Scientist: The target is a carbonic anhydrase from Micromonosporaceae, and the binder is a 70-residue minibinder.

The target's sequence is: MEALSDLLAGNRRFVGGRPRHGHHVSAAAAAASGDQQPSAVVIGCIDSRVPLEAIFDQTFGSICVVRSGAHVLDLAVRGSVEFALGQLRVPLVVVLGHERCGAVGLTIEALRAGQRPDGAMAYLFDQIAPAVLDVGLDAEDLQSRAVRRHVERTVEQLGTFAVPGQVDIVGAVYDLDSGKVALLD

The starting binder is: RRRKMTKEEKRRKEIFEKYLLALHRFKKKFGGNPEVKYILYKLLMEGFKKTDEELEEIIKILEEIMEKNQ

A model of the two together, with the target as the first chain:
């Protein structure tokens, strides 16, 4: 209840134009309330340290955002991307991983233990584990390399479901320490 | 919070790491073929259901194939 109350208080500050963190109801929000024309869809992790609009300095209406554990593509994520590409005609998809991703780390730990997670976490594990296999458990910088490989694999998966037209699909990694986004080659 | 691993759990962990390394090396050598890549990812997932003895058998087969082709 206190967490919900705090969020609703934040929304009241947003509506009242007195935000603590830089956003409020404004002419920009009013201008974006019509038909949207976003320039990209960004697919990222649920990690609370990785706020996608803030990282790219974007405002209302400028990008679509989809977040899942370690940017894993389930049916809902795939459907959201298809909507952005087909209905909103966005020209760019960004897959954004991040250093020290918790889901990647837990996947490495589970693989070393020979134990697959139970429940819905197993789906995240199943989608990430191939990236860890590709790098190899004995590799130096395994977590960082697995993060990058998992981004690459996610981009590849999006390419096999390519929609018509001119769409760029890029992978990138966010550095939690510097705040930099580095594009993958 | 952390409990001590049994001898069986420690052996399983060691065998499973060897299994994953064998799959990784096999993929490096033969994974240019998409069908091989698919099979190796399937073996990755199926490995969790296999006994230590079954894993050791698969490791042996993969290593023999890799040796025959080098």
């Amino acid at each position: 209840m206190e967490a919900l109350s705090d969020l609703l208080a934040g929304n009241r500050r947003f509506v009242g134009g007195r935000p603590r963190h830089g956003h409020h109801v404004s002419a920009a929000a009013a201008a974006a309330s019509g038909d949207q024309q976003p320039s990209a869809v960004v697919i990222g992790c649920i990690d609370s340290r990785v706020p996608l609009e803030a990282i790219f300095d974007q405002t209302f209406g400028s990008i679509c955002v989809v977040r899942s554990g370690a940017h894993v593509l389930d049916l809902a994520v795939r459907g959201s991307v298809e909507f952005a590409l087909g209905q909103l005609r966005v020209p760019l998809v960004v897959v954004l991983g991040h250093e020290r991703c918790g889901a990647v780390g837990l996947t490495i730990e589970a693989l070393r233990a020979g134990q697959r997670p139970d429940g819905a976490m197993a789906y995240l594990f199943d989608q990430i584990a191939p990236a860890v296999l590709d790098v190899g458990l004995d590799a130096e910088d395994l977590q960082s390399r697995a993060v990058r490989r998992h981004v690459e694999r996610t981009v590849e998966q999006l390419g096999t479901f390519a929609v018509p037209g001119q769409v760029d699909i890029v992978g990138a990694v966010y550095d939690l320490d510097s705040g930099k986004v580095a594009l993958l080659d | 919070r952390r409990r001590k691993m049994t001898k069986e759990e420690k052996r399983r962990k060691e065998i499973f790491e060897k299994y994953l390394l064998a799959l990784h090396r096999f993929k490096k050598k033969f994974g240019g073929n998409p069908e091989v890549k698919y099979i190796l990812y399937k073996l990755l997932m199926e490995g969790f259901k296999k006994t230590d003895e079954e894993l050791e058998e698969i490791i042996k087969i993969l290593e023999e194939i890799m040796e025959k082709n080098q």

Where do they meet?

Colleague: On target helices and loops between Glu109 and Arg153, so every residue we number above 100 is the target's. The site mixes exposed leucines with charged side chains, and two binder helices lie across it. All structures and outcomes here are computed, not measured.

Scientist: Would K13W+M45R bind less well than the starting design?

Colleague: Yes, far less well, by prediction. Lys13 in helix 1 originally touches Arg112, and Met45 in helix 2 touches Asp126. The variant cannot be placed reliably, so contacts don't reveal which substitution hurts. The start remains the running best.

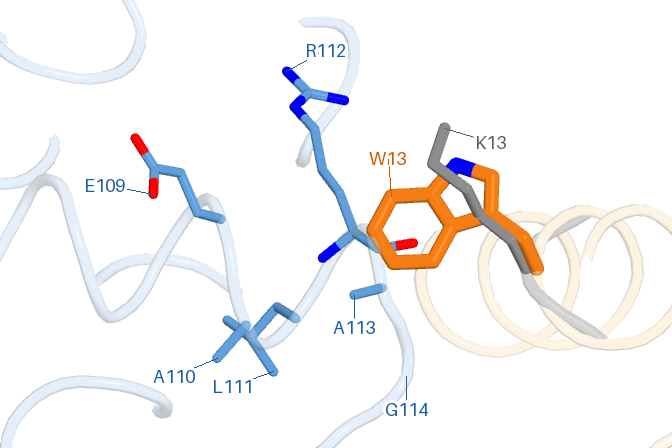
K13W overlaid on the earlier pose near Arg112 and Ala113, with the old side chain gray, the new one orange and target residues blue. Each close-up shows one of several predicted models, with close polar atoms joined by dashes; the text counts only contacts that most of the models share.

Scientist: With F16L+L21R+F48Q, is binding tightened or loosened?

Colleague: Greatly loosened in the model, so we drop them. Phe16 and Phe48 normally lie against the loop around Gly114, and Leu21 against Asp138. No dependable arrangement emerges, perhaps because that loop loses its aromatic cover.

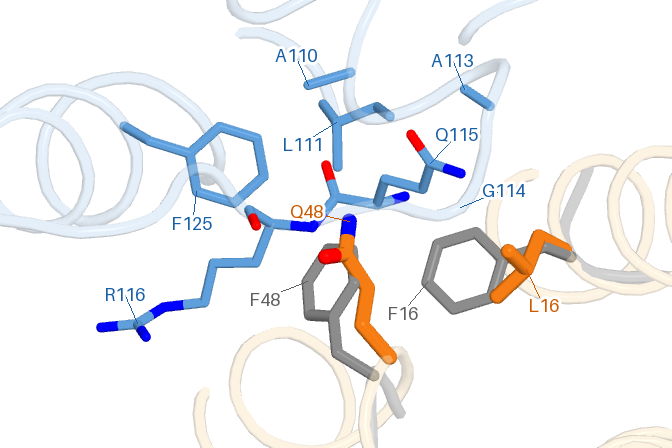
F48Q and F16L overlaid on the earlier pose near Gly114, Gln115 and Arg116.

Scientist: Should K13R be considered a downgrade?

Colleague: No, essentially a lateral move in predicted binding. The charge is retained, contact shifts from Arg112 to Ala113, and Leu21 picks up Leu137. We keep the start.

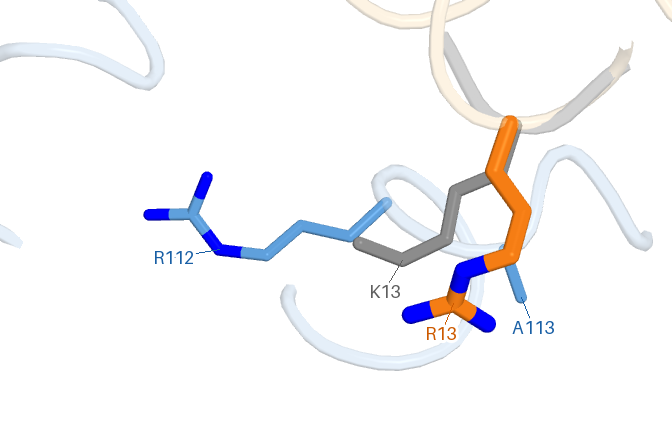
K13R beside Arg112 and Ala113.

Scientist: Would R12L+M45H bind less well than the running best?

Colleague: Yes, it is expected to bind far less well and is discarded. Arg12 has no steady partner beforehand, which casts suspicion on replacing Met45 beside Asp126, but the variant's placement is too uncertain to tell.

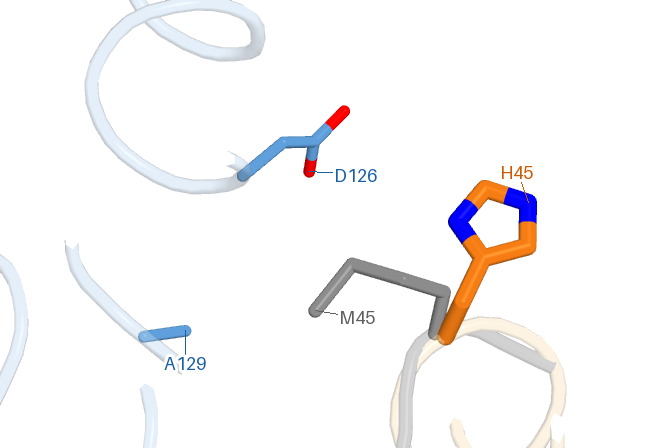
M45H overlaid on the earlier pose near Asp126 and Ala129.

Scientist: Does K27L tighten or loosen binding?

Colleague: It tightens it, by the look of the prediction, and is carried forward. Lys27 in helix 1 forms a salt bridge with Asp134. Leucine gives that up but rests against both Asp134 and Leu133. Covering a hydrophobic side chain may be worth more than an exposed ion pair. The binder's Lys37 also ends up near the similarly charged Arg149.

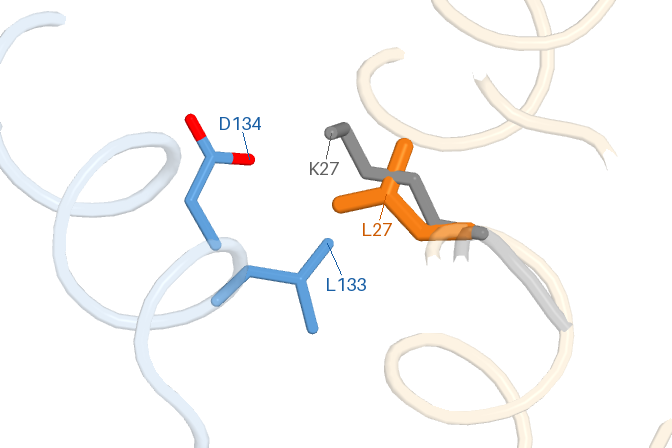
K27L beside Leu133 and Asp134.

Scientist: Is M45K+F48N a downgrade?

Colleague: Yes, a large predicted downgrade, so neither stays. Met45 meets Asp126, while Phe48 spans Gly114 to Arg116 and reaches Phe125. Their polar replacements yield no trustworthy pose, plausibly because helix 2 loses too much nonpolar surface.

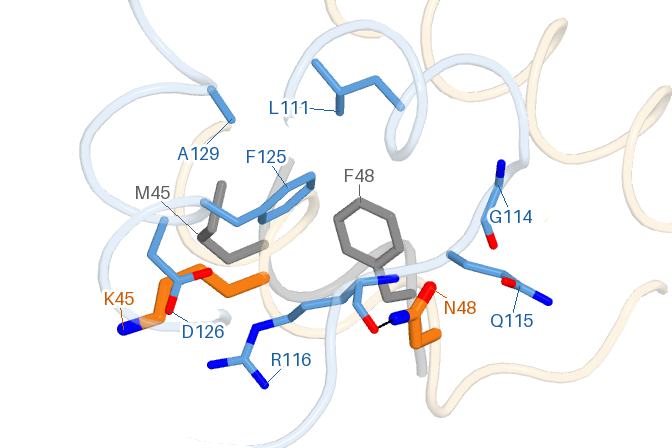
F48N and M45K near Arg116, Phe125 and Asp126.

Scientist: Would L44F bind less well?

Colleague: Yes, far less well as modelled, so Leu44 stays. It sits in helix 2 against Ala129, Pro130 and Leu133. Phenylalanine keeps those neighbours and adds Leu111, and His24 gains a hydrogen bond to Asp134's backbone, but Leu23 loses Leu133. The ring may be too bulky for the surrounding packing, despite its extra reach.

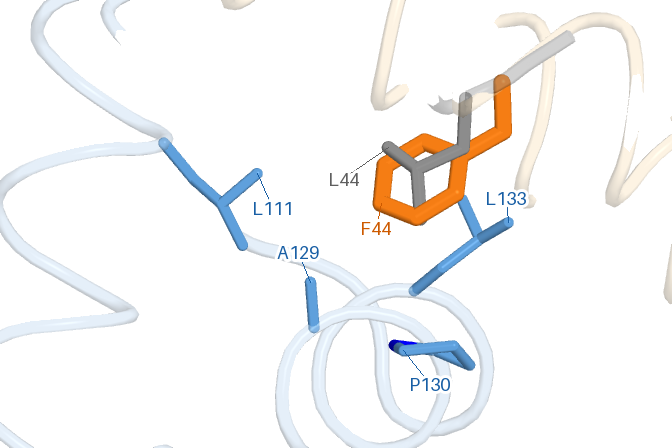
L44F among Leu111, Ala129, Pro130 and Leu133.

Scientist: With L20Q+H24F+L44E, is binding tightened or loosened?

Colleague: Predicted binding loosens sharply, and we discard all three. Leu20 normally covers Leu111 and Leu137, and His24 hydrogen-bonds to Leu133's backbone. The variant has no reliable placement. Polar groups at 20 and 44 probably suit this hydrophobic patch poorly, and phenylalanine cannot supply histidine's hydrogen bond.

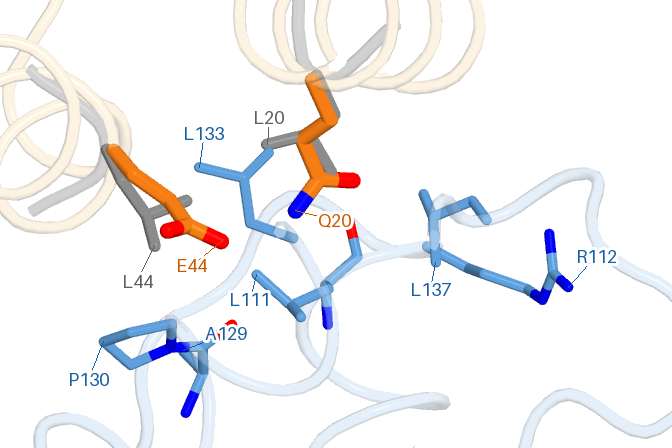
L44E and L20Q overlaid on the earlier pose near Leu111, Leu133 and Leu137.

Scientist: Should we count L21R+L40T as a downgrade?

Colleague: No, a predicted upgrade, and the new running best. Leu21 only grazes Asp138, whereas arginine lies along it and forms a salt bridge. Position 40 just brushes Leu133 either way. The charge pair is the likelier explanation, though this trial doesn't isolate it.

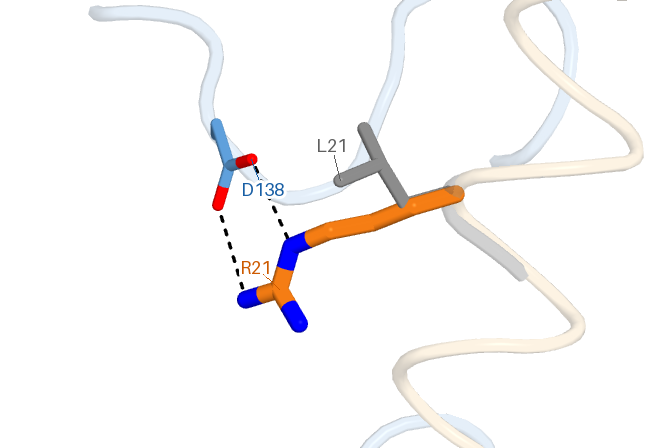
L21R beside Asp138.

Scientist: Would K37Q+L44F+F48V bind less well?

Colleague: Yes, computed binding is far weaker, so none is kept. Glutamine removes the positive charge near Arg149, but the variant also repeats the unfavorable L44F and shrinks Phe48 at the Gly114 loop. With no credible pose, any benefit at 37 is hidden.

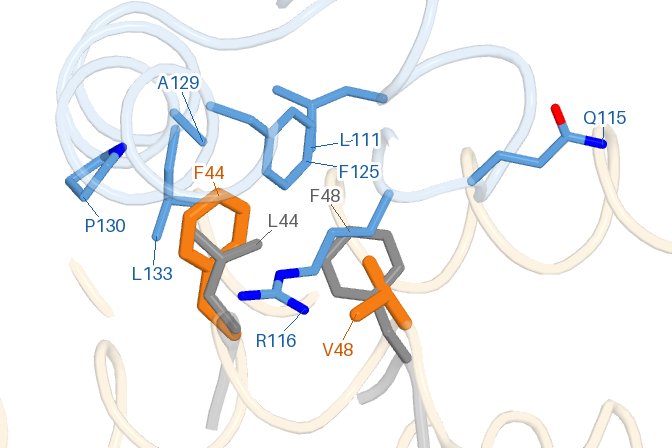
L44F and F48V near Leu111, Phe125 and Leu133.

Scientist: Does K13R+E17Q tighten or loosen binding?

Colleague: It tightens it in the model, and both are kept. Glu17 in helix 1 scarcely reaches Arg112 and Leu137, while glutamine settles against both and hydrogen-bonds to Arg112's backbone. Its amide can donate to a carbonyl, which a carboxylate cannot. Position 13 again shifts to Ala113. K13R alone was neutral, which points toward Gln17, although the two may cooperate.

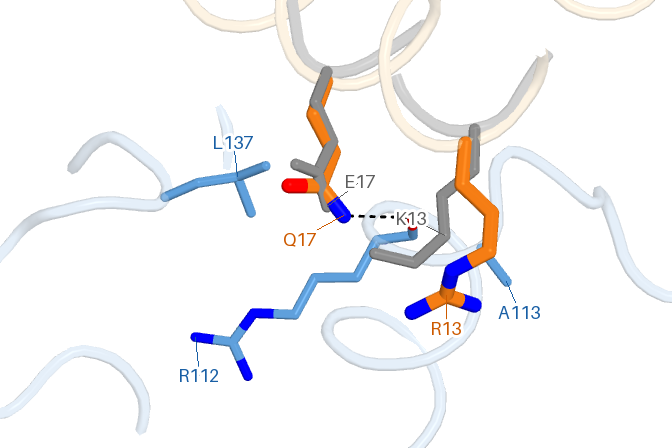
K13R and E17Q beside Arg112, Ala113 and Leu137.

Scientist: Is L20V+F30L+M45L a downgrade from the running best?

Colleague: No, a computed upgrade, and all three go forward. Val20 keeps Leu137 but releases Leu111, which Phe16 now touches. Arg12 gains a hydrogen bond to Gly114's backbone, while Phe48 leaves Phe125. Leu45 still meets Asp126, and position 30 has no steady partner before or after. The smaller valine may let helix 1 settle differently, but the credit belongs to the set.

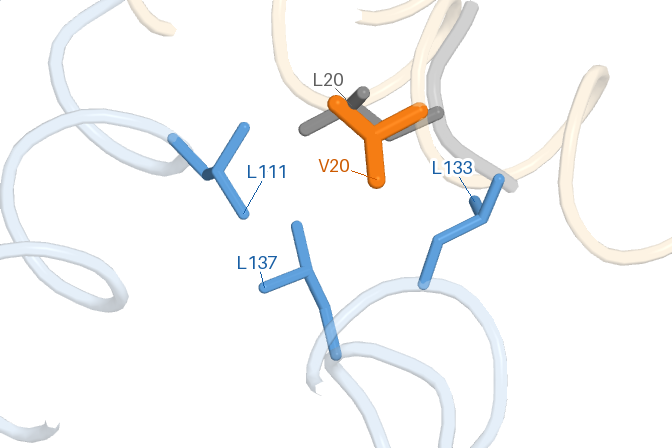
L20V near Leu111, Leu133 and Leu137.

Scientist: Would F16L+V20A+Y41F bind less well?

Colleague: Yes, far less well by prediction, so we drop it. Tyr41 in helix 2 lies against Pro130 and Leu133 and hydrogen-bonds to Asp134 and Arg153. Phenylalanine lacks its hydroxyl, and the other substitutions trim side chains covering Leu111 and Leu137. Any of these could matter, and the variant's position is unresolved.

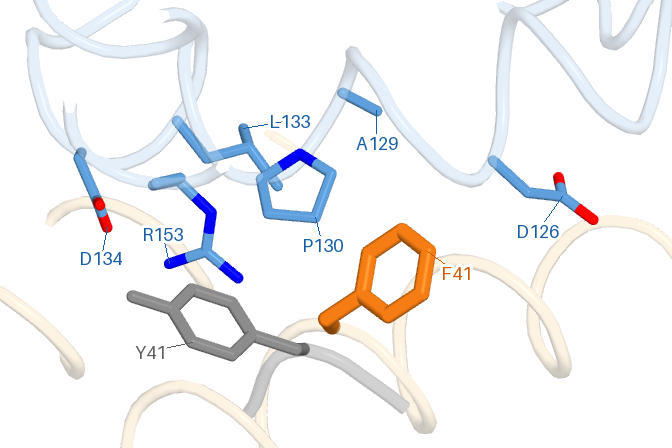
Y41F near Pro130, Leu133, Asp134 and Arg153.

Scientist: With R2K+R13K, is binding tightened or loosened?

Colleague: Loosened, by the look of the model, so both arginines stay. Position 2, in a loop, makes no steady contact. Arg13 by now forms a salt bridge with Glu109, which lysine loses while touching Arg112 and Ala113. Arg12 also lets go of Gly114, and Gln17 of Leu137. Arginine's reach at 13 seems to matter more here than in the starting design.

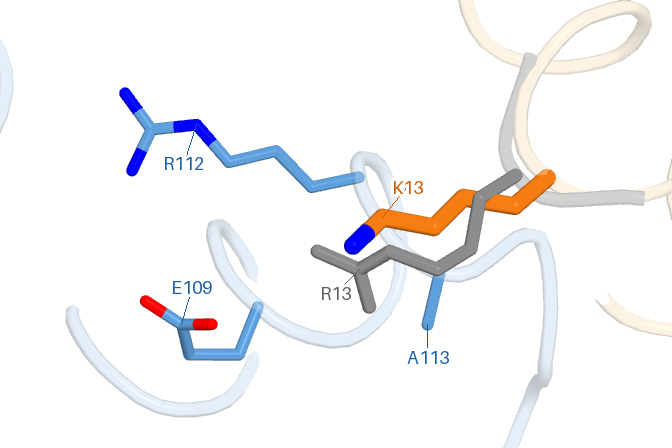
R13K beside Glu109, Arg112 and Ala113.

Scientist: Should L44K+L45R+F48Y be considered a downgrade?

Colleague: Yes, a severe one in predicted binding, and it is set aside. Charges replace the leucines facing Ala129, Leu133 and Asp126, and a hydroxyl joins the ring that now reaches Ala110 and Leu111. Burying those polar groups may be costly, though there is no reliable structure to show it.

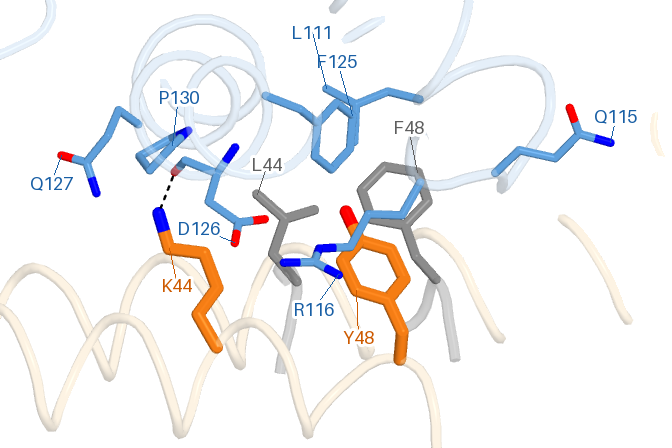
F48Y and L44K near Leu111, Phe125 and Pro130.

Scientist: Would R21K+F48L bind less well?

Colleague: Yes, it is expected to bind far less well, so neither is adopted. Lys21 hardly reaches Asp138, and the salt bridge disappears. Leu48 still meets the loop but trades Ala110 and Leu111 for Phe125, and Arg12 no longer rests against Gly114. Preserving charge and hydrophobicity is apparently not enough when shapes change.

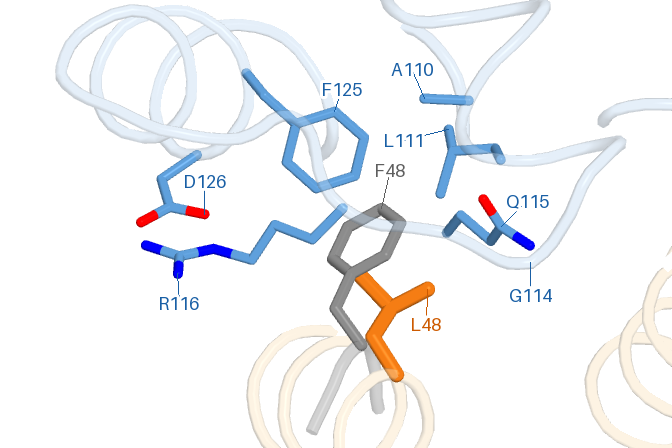
F48L near Ala110, Leu111, Gly114 and Phe125.

Scientist: Does F16M+L23Y tighten or loosen binding?

Colleague: It loosens modelled binding greatly, and the running best stands. Phe16 covers Leu111 and Gly114, and Leu23 touches Leu133. Losing a flat ring at one spot or crowding the other could be responsible, but the new contacts can't be established.

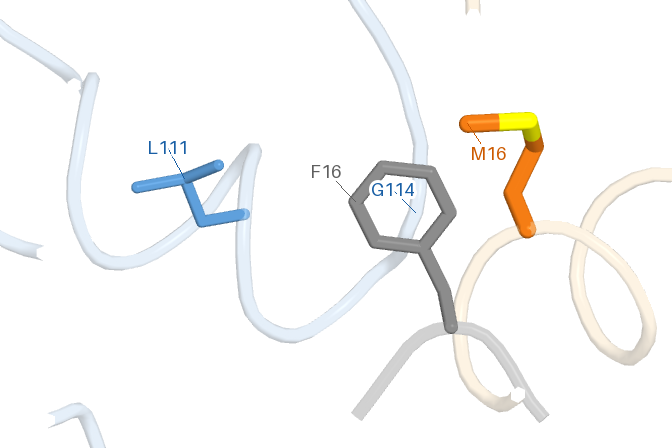
F16M beside Leu111 and Gly114.

Scientist: Is R12E+L27P a downgrade?

Colleague: Yes, a large computed downgrade, and it isn't kept. Glu12 loses arginine's hydrogen bond to Gly114, and Pro27 loses Leu133 and Asp134. The binder shifts, and Phe48 leaves Ala110. Glutamate cannot donate that bond, and proline probably distorts helix 1.

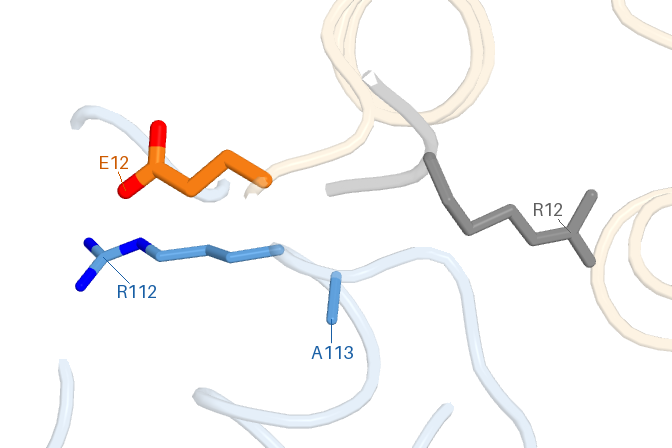
R12E near Arg112 and Ala113, with the old binder overlaid on the new pose.

Scientist: Which design is best overall?

Colleague: The one carrying K13R+E17Q+L20V+L21R+K27L+F30L+L40T+M45L. It is predicted to bind far better than the start, with a confidently modelled interface.

Its sequence is: RRRKMTKEEKRRREIFQKYVRALHRFLKKLGGNPEVKYITYKLLLEGFKKTDEELEEIIKILEEIMEKNQ

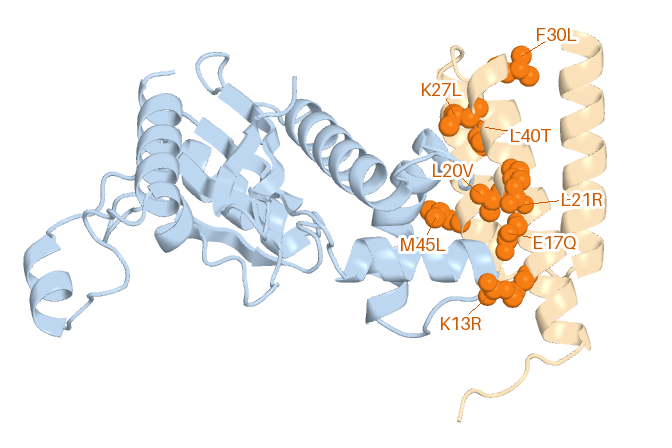
The final complex, with the target pale blue, the binder pale orange and side chains that differ from the start as orange spheres.

Scientist: What does this target want from a binder?

Colleague: The predictions favor closely fitted hydrophobic side chains over its exposed leucines: Leu23, Leu27 and Leu44 around Leu133, Val20 against Leu137, and the rings of Phe16 and Phe48 over Leu111 and the Gly114 loop. Position 45 does well with leucine or methionine, despite facing Asp126.

Around that core, they favor arginines at 13 and 21 to reach Glu109 and Asp138, Tyr41 to bridge Asp134 and Arg153, and donors to the target's backbone at Arg12, Gln17 and His24.

The clearest thing to avoid is phenylalanine at 44. The predictions also disfavor charge at 44, basic residues at 45, replacing Phe16 or Phe48, and proline at 27, though those lessons come from combined substitutions and are less certain individually.